The target was a MarR-family DNA-binding transcriptional regulator from Glycomyces: MSDAAPWLDDEEMATWLAFVSLVSRLPNALDGQVRTDAGLSYFEYTVLVVLEHAEDRTMRMSDLAYLANGSLSRLSHVARRLEKEGFIRRFACPTDGRSTLAALTEDGLQKLAEAAPGHVKLVRALVFDELTRDEMRQLGELSKRMLDRINP

The starting design was a 90-residue minibinder: SKQEVIDGFLAFIQGQLDKLAAAAKKYPDHDNVQAFVDEAVEFTLAMKGQYLALAAGSDEAKARELAKFYAGLVKEDVDYKLKLIKELTQ

This is the structural model for those sequences.
């Protein structure tokens, strides 16, 4: 392999490894706390949050998986449990019978309302309490810039 | 040799994938177990890919440091998911 590849220098490598470590560990830290406080996995909690903000609290399963940062396979597994618990319901899309919709129920909305304060407190403790306002804005801008490259 | 370092890392990765496959097979109808296994497998394969890409441009000493780093991330994630699976099924 030629040396034409744009290898990372030492500072770039250190930054990359720190970033990988953060994105790798943060979901499990959030999962541990949400599970303890609410009996939900972090992915299940995220699914409920995405549905709460959707129009009519309803969304196609494929769109939900995308917005919750999971595969459709992973979503299908947890949706079966969330439906069994009464937090969501699934049904055929009225205008496209090949699509499945998921909707947040009243019990799901109440479950989310109970879980959200503890989740916000953890997000503050892990991320925002250690940042200045300028650092917070830079994190948001850098994150958006990277996401635009992933989803152009 | 660098290749021996890479081979050791790949053997470790396969061991982790085998543990996850066993958990999925043991609890085939358990939705949370299947979701945790899917998540851990996706992460493990992503870390494998990143290690191989970075090790290709590295000497043996750096490849060894990277192997320890990526193996540590994989082990931590897999151990956490297996712990949760044990709690959910025990």
């Amino acid at each position: 392999m030629s040396d034409a590849a744009p290898w990372l220098d030492d500072e770039e490598m250190a930054t990359w490894l720190a970033f990988v470590s953060l994105v790798s560990r943060l979901p499990n830290a959030l999962d541990g706390q949400v599970r303890t406080d609410a009996g939900l996995s972090y992915f299940e909690y995220t699914v409920l949050v995405v549905l709460e903000h959707a129009e009519d609290r309803t969304m196609r399963m494929s769109d939900l998986a995308y917005l919750a940062n999971g595969s459709l396979s992973r979503l299908s597994h947890v949706a079966r449990r969330l439906e069994k618990e009464g937090f969501i319901r699934r049904f055929a899309c009225p205008t496209d019978g090949r699509s499945t919709l998921a909707a947040l129920t009243e019990d799901g909305l109440q479950k989310l309302a109970e879980a959200a304060p503890g989740h916000v407190k953890l997000v503050r403790a892990l991320v925002f309490d250690e940042l200045t306002r300028d650092e917070m804005r830079q994190l948001g801008e850098l994150s958006k810039r990277m996401l635009d490259r992933i989803n152009p | 040799s660098k290749q021996e370092v890479i081979d050791g890392f790949l053997a470790f990765i396969q061991g982790q994938l085998d543990k996850l496959a066993a958990a999925a097979k043991k609890y085939p109808d358990h939705d949370n177990v299947q979701a945790f296994v899917d998540e851990a497998v996706e992460f493990t394969l992503a870390m494998k890919g990143q290690y191989l890409a970075l090790a290709a441009g590295s000497d043996e000493a750096k490849a060894r440091e990277l192997a320890k780093f990526y193996a540590g991330l994989v082990k931590e994630d897999v151990d956490y998911k297996l712990k949760l699976i044990k709690e959910l099924t025990q």

The site was largely helical. Binder helix 2 met a polar, basic target patch comprising Ser73, Arg74, His77 and Arg80, and extended past target Ser24 and Val20 to Met13. Binder helix 3 followed the target helix from Trp16 and Leu17 through Arg25, Asn28 and Asp31 to Arg35. Both chains had an aspartate at position 31. All structures and binding outcomes described here were computed predictions, and none was measured.

In step 1, N32F with E39L gave a large predicted impairment relative to the starting design, the first incumbent. Binder Asn32 had only grazed target Glu44 and Arg81, while binder Glu39 had formed a salt bridge with target Arg74. The variant could not be placed reliably on the target. Crowding by the phenyl ring, loss of the charge pair, or both may have been responsible.

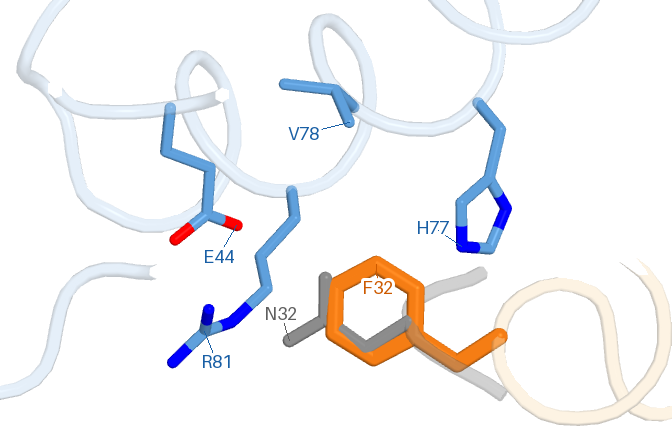
N32F is shown with the old side chain in gray, the new one in orange, and target Glu44, His77, Val78 and Arg81 in blue. Here and below, any dashes link polar atoms that lie close in one sampled model; the description keeps to bonds found in a majority of the models.

Step 2 indicated that if L73N were made, predicted binding would be severely compromised. Binder Leu73 had lightly touched target Val20, Ser21, Ser24 and Arg25, and the variant yielded no dependable complex. Such light contacts did not explain so large a loss, although a polar amide may be costly to bury where leucine sat.

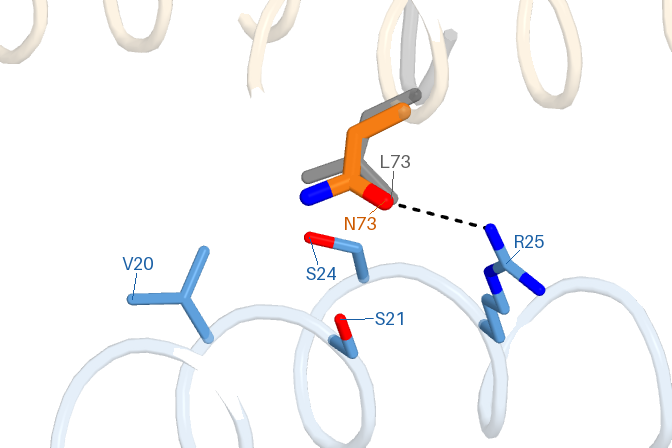
L73N is shown with target Val20, Ser21, Ser24 and Arg25.

Applied to the incumbent in step 3, M47V with D77V disfavored modelled binding. Binder Met47 had rested against target Val20, which the shorter valine no longer reached. Binder Asp77 had hydrogen-bonded to target Asn28, whereas Val77 only brushed it and Ser24. Binder Lys81 also lost its bond to Asn28. Either substitution could have accounted for the decline.

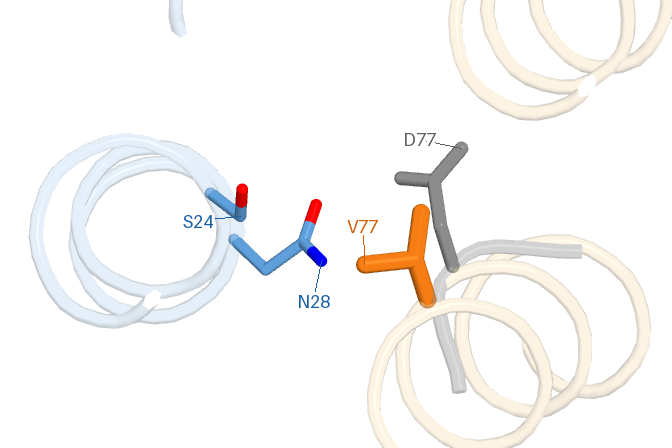
D77V is shown with target Ser24 and Asn28.

In step 4, predicted binding by the variant carrying E39L and D77L trailed that of the incumbent. Binder Leu39 still lay against target Arg74 but could not form the salt bridge, and binder Leu77 kept only a marginal contact with target Asn28 in place of a hydrogen bond. Nonpolar contact apparently did not replace what the two carboxylates had jointly provided.

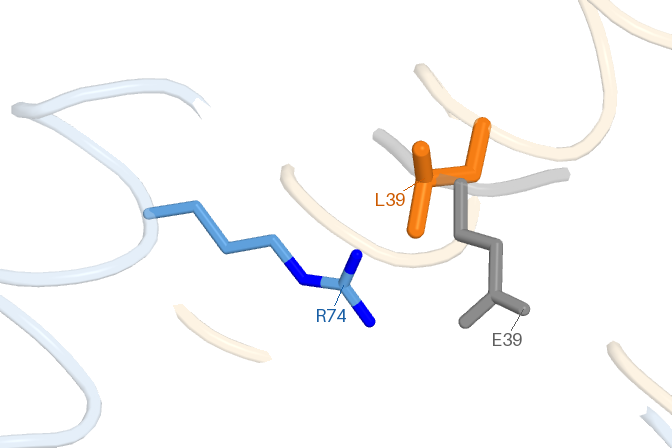
E39L is shown with target Arg74.

D31T, in step 5, was expected to leave the strength of the complex about unchanged. Binder Asp31 had formed a salt bridge with target Arg80, while threonine leaned on target His77 instead. That charge pair thus seemed dispensable in this background. The substitution was not carried forward.

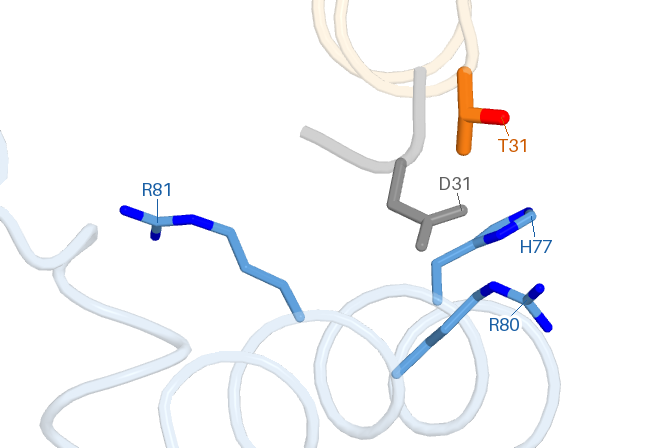
D31T is shown with target His77, Arg80 and Arg81.

In step 6, Y80F gave a predicted impairment. Binder Tyr80 had packed against target Asn28 and hydrogen-bonded to target Asp31 and the backbone of Gly32. Phenylalanine kept the ring against the target helix but made neither bond, which suggested that the hydroxyl itself mattered.

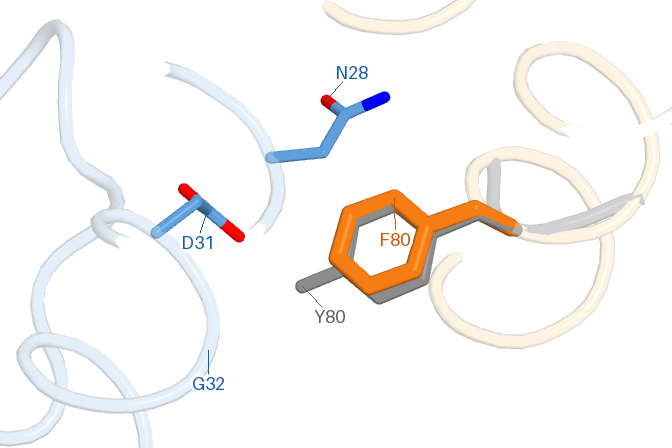
Y80F is shown with target Asn28, Asp31 and Gly32.

Step 7 indicated that if D31S were made, predicted binding would be essentially untouched. Binder Ser31 exchanged the salt bridge with target Arg80 for a hydrogen bond and packing with target His77, while binder Gln34, Phe36 and Asp38 each lost a contact. Gains and losses may have offset each other, and the incumbent was retained.

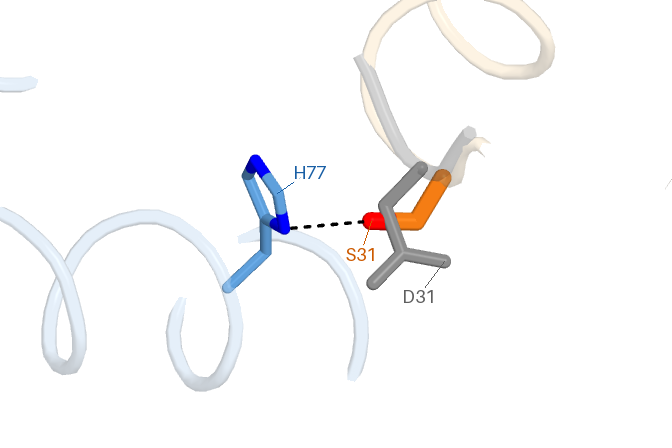
D31S is shown with target His77, with the old binder laid onto the new pose.

Applied to the incumbent in step 8, L73K with K81R strongly disfavored modelled binding. Binder Leu73 had sat close to target Val20 and Arg25, and binder Lys81 had hydrogen-bonded to target Asn28. No credible binding mode emerged for the variant. A positive charge near Arg25 was a plausible cause, consistent with the poor result for asparagine at binder position 73, but K81R could not be excluded.

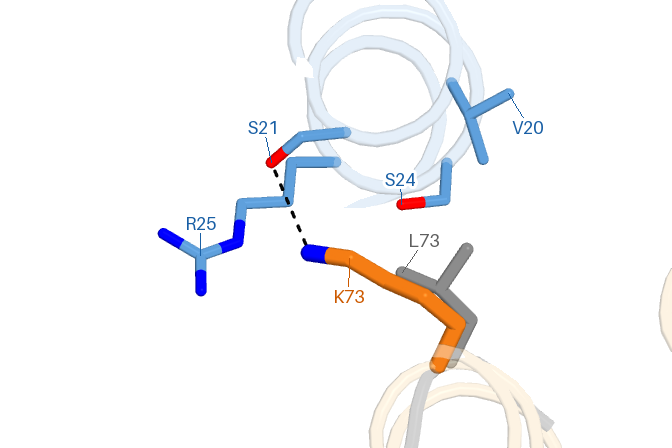
L73K is shown with target Val20, Ser21, Ser24 and Arg25.

In step 9, predicted binding by the variant carrying D31Q and E39Y fell behind that of the incumbent. Binder Gln31 hydrogen-bonded to target Arg80 and binder Tyr39 lay against target Arg74, so neutral contacts replaced both salt bridges. Because neutral residues had been tolerated at position 31, the loss of Glu39 was the likelier cause, though it was not isolated.

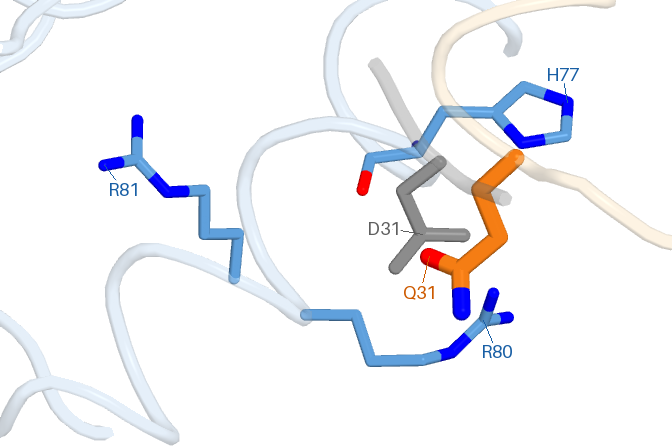
D31Q is shown with target His77, Arg80 and Arg81.

N32S, in step 10, was expected to strengthen the complex greatly, and the variant became the incumbent. Binder Ser32, like the asparagine, only grazed target Glu44 and Arg81, so its own contacts did not explain the gain. Elsewhere, binder Asp31 replaced Asp38 as the hydrogen-bond partner of target His77, and binder Glu42 and Glu87 gained salt bridges with target Arg74 and Arg35, respectively. The smaller side chain may have let the helices seat more favorably.

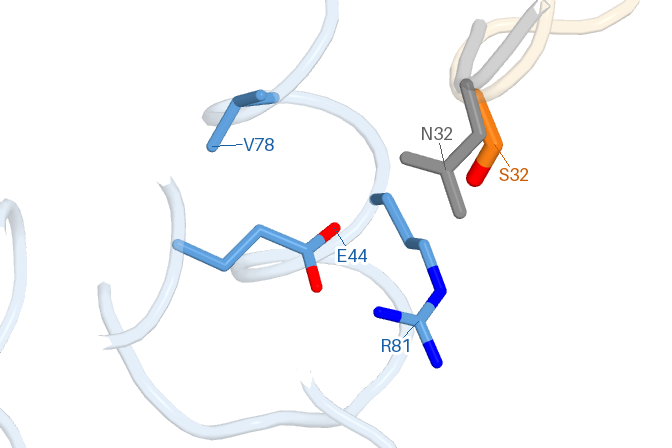
N32S is shown with target Glu44, Val78 and Arg81.

In step 11, D31H gave a large predicted impairment relative to the new incumbent. Binder His31 preserved the hydrogen bond to target His77 and the packing against His77 and Arg80, but lost the salt bridge to Arg80. Hydrogen bonds from binder Asp38 and Glu42 to target Ser73 and Ser71 also disappeared. A bulkier side chain with no negative charge probably suited this basic patch poorly.

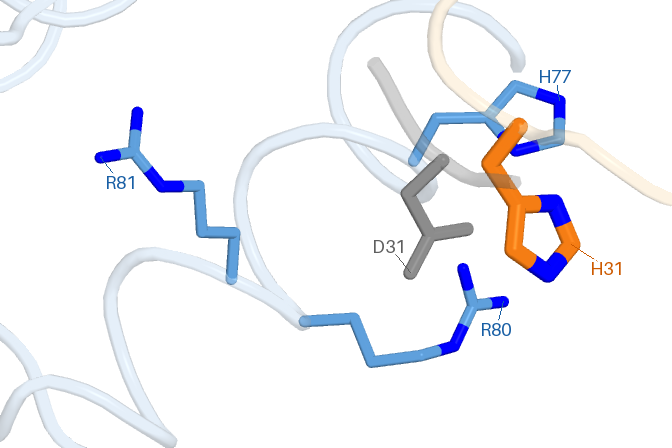
D31H is shown with target His77, Arg80 and Arg81.

Step 12 indicated that if E39Q and E76Y were made together, predicted binding would be severely compromised. Binder Glu39 and Glu76 had paired with target Arg74 and Arg25, respectively, and the variant had no reliably defined position on the target. Removing a charge anchor from each helix may have caused this, although their separate roles remained unresolved.

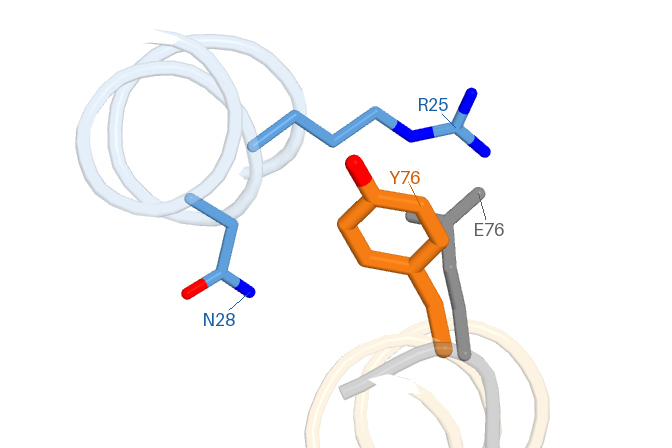
E76Y is shown with target Arg25 and Asn28.

Applied to the incumbent in step 13, F36Y favored modelled binding and was carried forward alongside N32S. Binder Phe36 had rested on target Ser41. Tyrosine kept that contact and added packing and hydrogen bonds with target Asp31 and Arg35. The hydroxyl appeared to give the ring polar partners, outweighing the loss of the salt bridge between binder Glu87 and target Arg35.

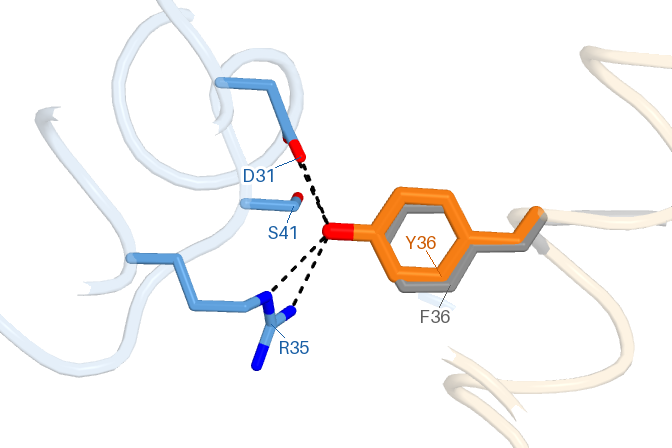
F36Y is shown with target Asp31, Arg35 and Ser41.

In step 14, predicted binding by the D31T variant trailed that of the incumbent. Binder Thr31 still touched target His77 and Arg80 but lacked the aspartate's hydrogen bond and salt bridge to them. The same substitution had been neutral in step 5, before binder Asp31 had bonded to His77, so the aspartate had probably gained importance once it engaged both residues.

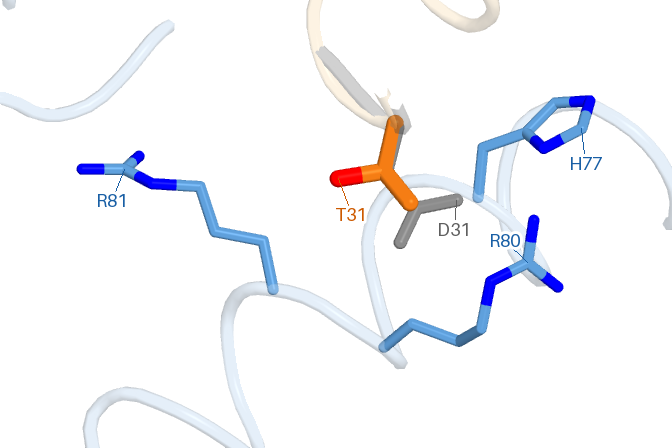
D31T is shown with target His77, Arg80 and Arg81.

Y80P, in step 15, was expected to weaken the complex. Binder Tyr80 had engaged target Asn28, Asp31 and Gly32, whereas proline made no lasting contact. Binder Leu73 and Glu76 also lost packing against target Ser24 and Arg25. Besides removing the ring and hydroxyl, proline may have distorted helix 3, since it cannot donate a backbone hydrogen bond.

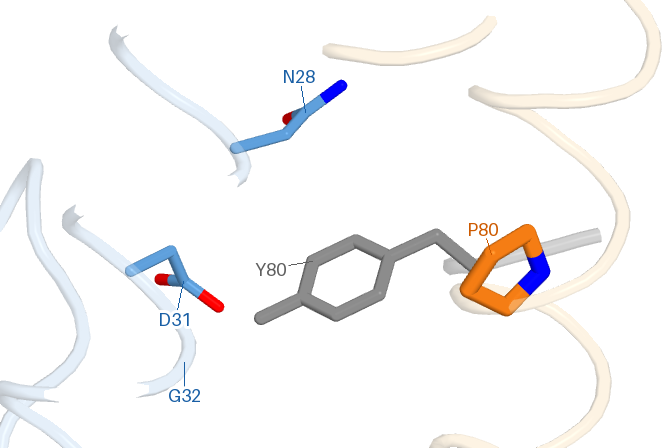
Y80P is shown with target Asn28, Asp31 and Gly32.

In step 16, K62M gave no appreciable predicted change. Neither lysine nor methionine at this position in binder helix 3 made persistent contact with the target, which probably explained why the charge mattered little. The incumbent was retained.

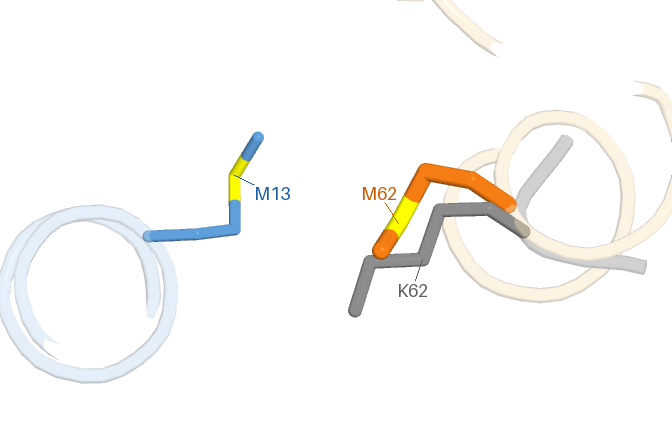
K62M is shown with target Met13.

Step 17 indicated that if F43V and L84V were made together, predicted binding would improve, and both were adopted. Binder Val43 gave up the contact that phenylalanine had made with target Ser24. Binder Val84 packed against target Arg35, which Leu84 had only brushed in the incumbent. Binder Leu73 gained packing against target Ser21, and binder Glu87 recovered its salt bridge with Arg35. Less bulk may have allowed a closer fit, but neither substitution could be credited alone.

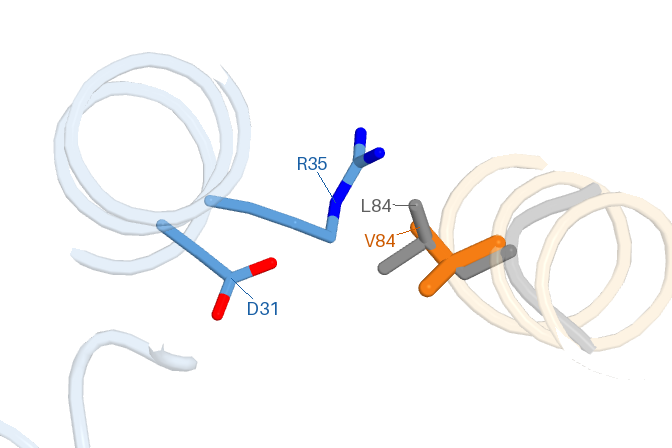
L84V is shown with target Asp31 and Arg35.

The best design overall carried N32S, F36Y, F43V and L84V. Its interface was modelled with confidence, and its predicted binding far surpassed that of the starting design. Its sequence was: SKQEVIDGFLAFIQGQLDKLAAAAKKYPDHDSVQAYVDEAVEVTLAMKGQYLALAAGSDEAKARELAKFYAGLVKEDVDYKLKVIKELTQ

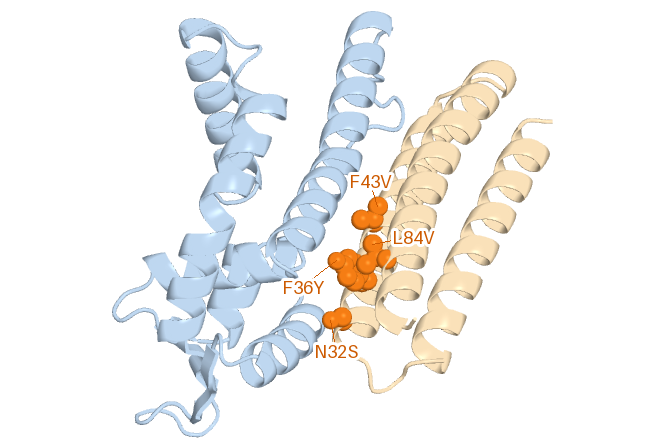
The whole final complex is shown with the target in pale blue, the binder in pale orange, and the side chains that differ from the start as orange spheres.

Taken together, the predictions favored a binder that met the target's arginines with acidic side chains: binder Asp31 at target Arg80 and the nearby His77, Glu39 and Glu42 at target Arg74, Glu76 at target Arg25, and Glu87 at target Arg35. Of these, only Asp31 was varied alone. They also favored tyrosines at binder positions 36 and 80, both bonded to target Asp31, a small serine at 32, a nonpolar leucine at 73 and, as a pair, valines at 43 and 84. The best design kept binder Asp77 and Lys81 bonded to target Asn28, while binder Met47, Leu54, Leu66, Phe69 and Tyr70 covered the hydrophobic target stretch from Met13 to Val20.

The predictions disfavored a polar residue at binder position 73, loss of the tyrosine hydroxyl at 80, and replacement of binder Asp31 once Ser32 was present. Every paired substitution that removed binder Glu39, Glu76 or Asp77 also lowered predicted binding, which favored leaving those carboxylates in place.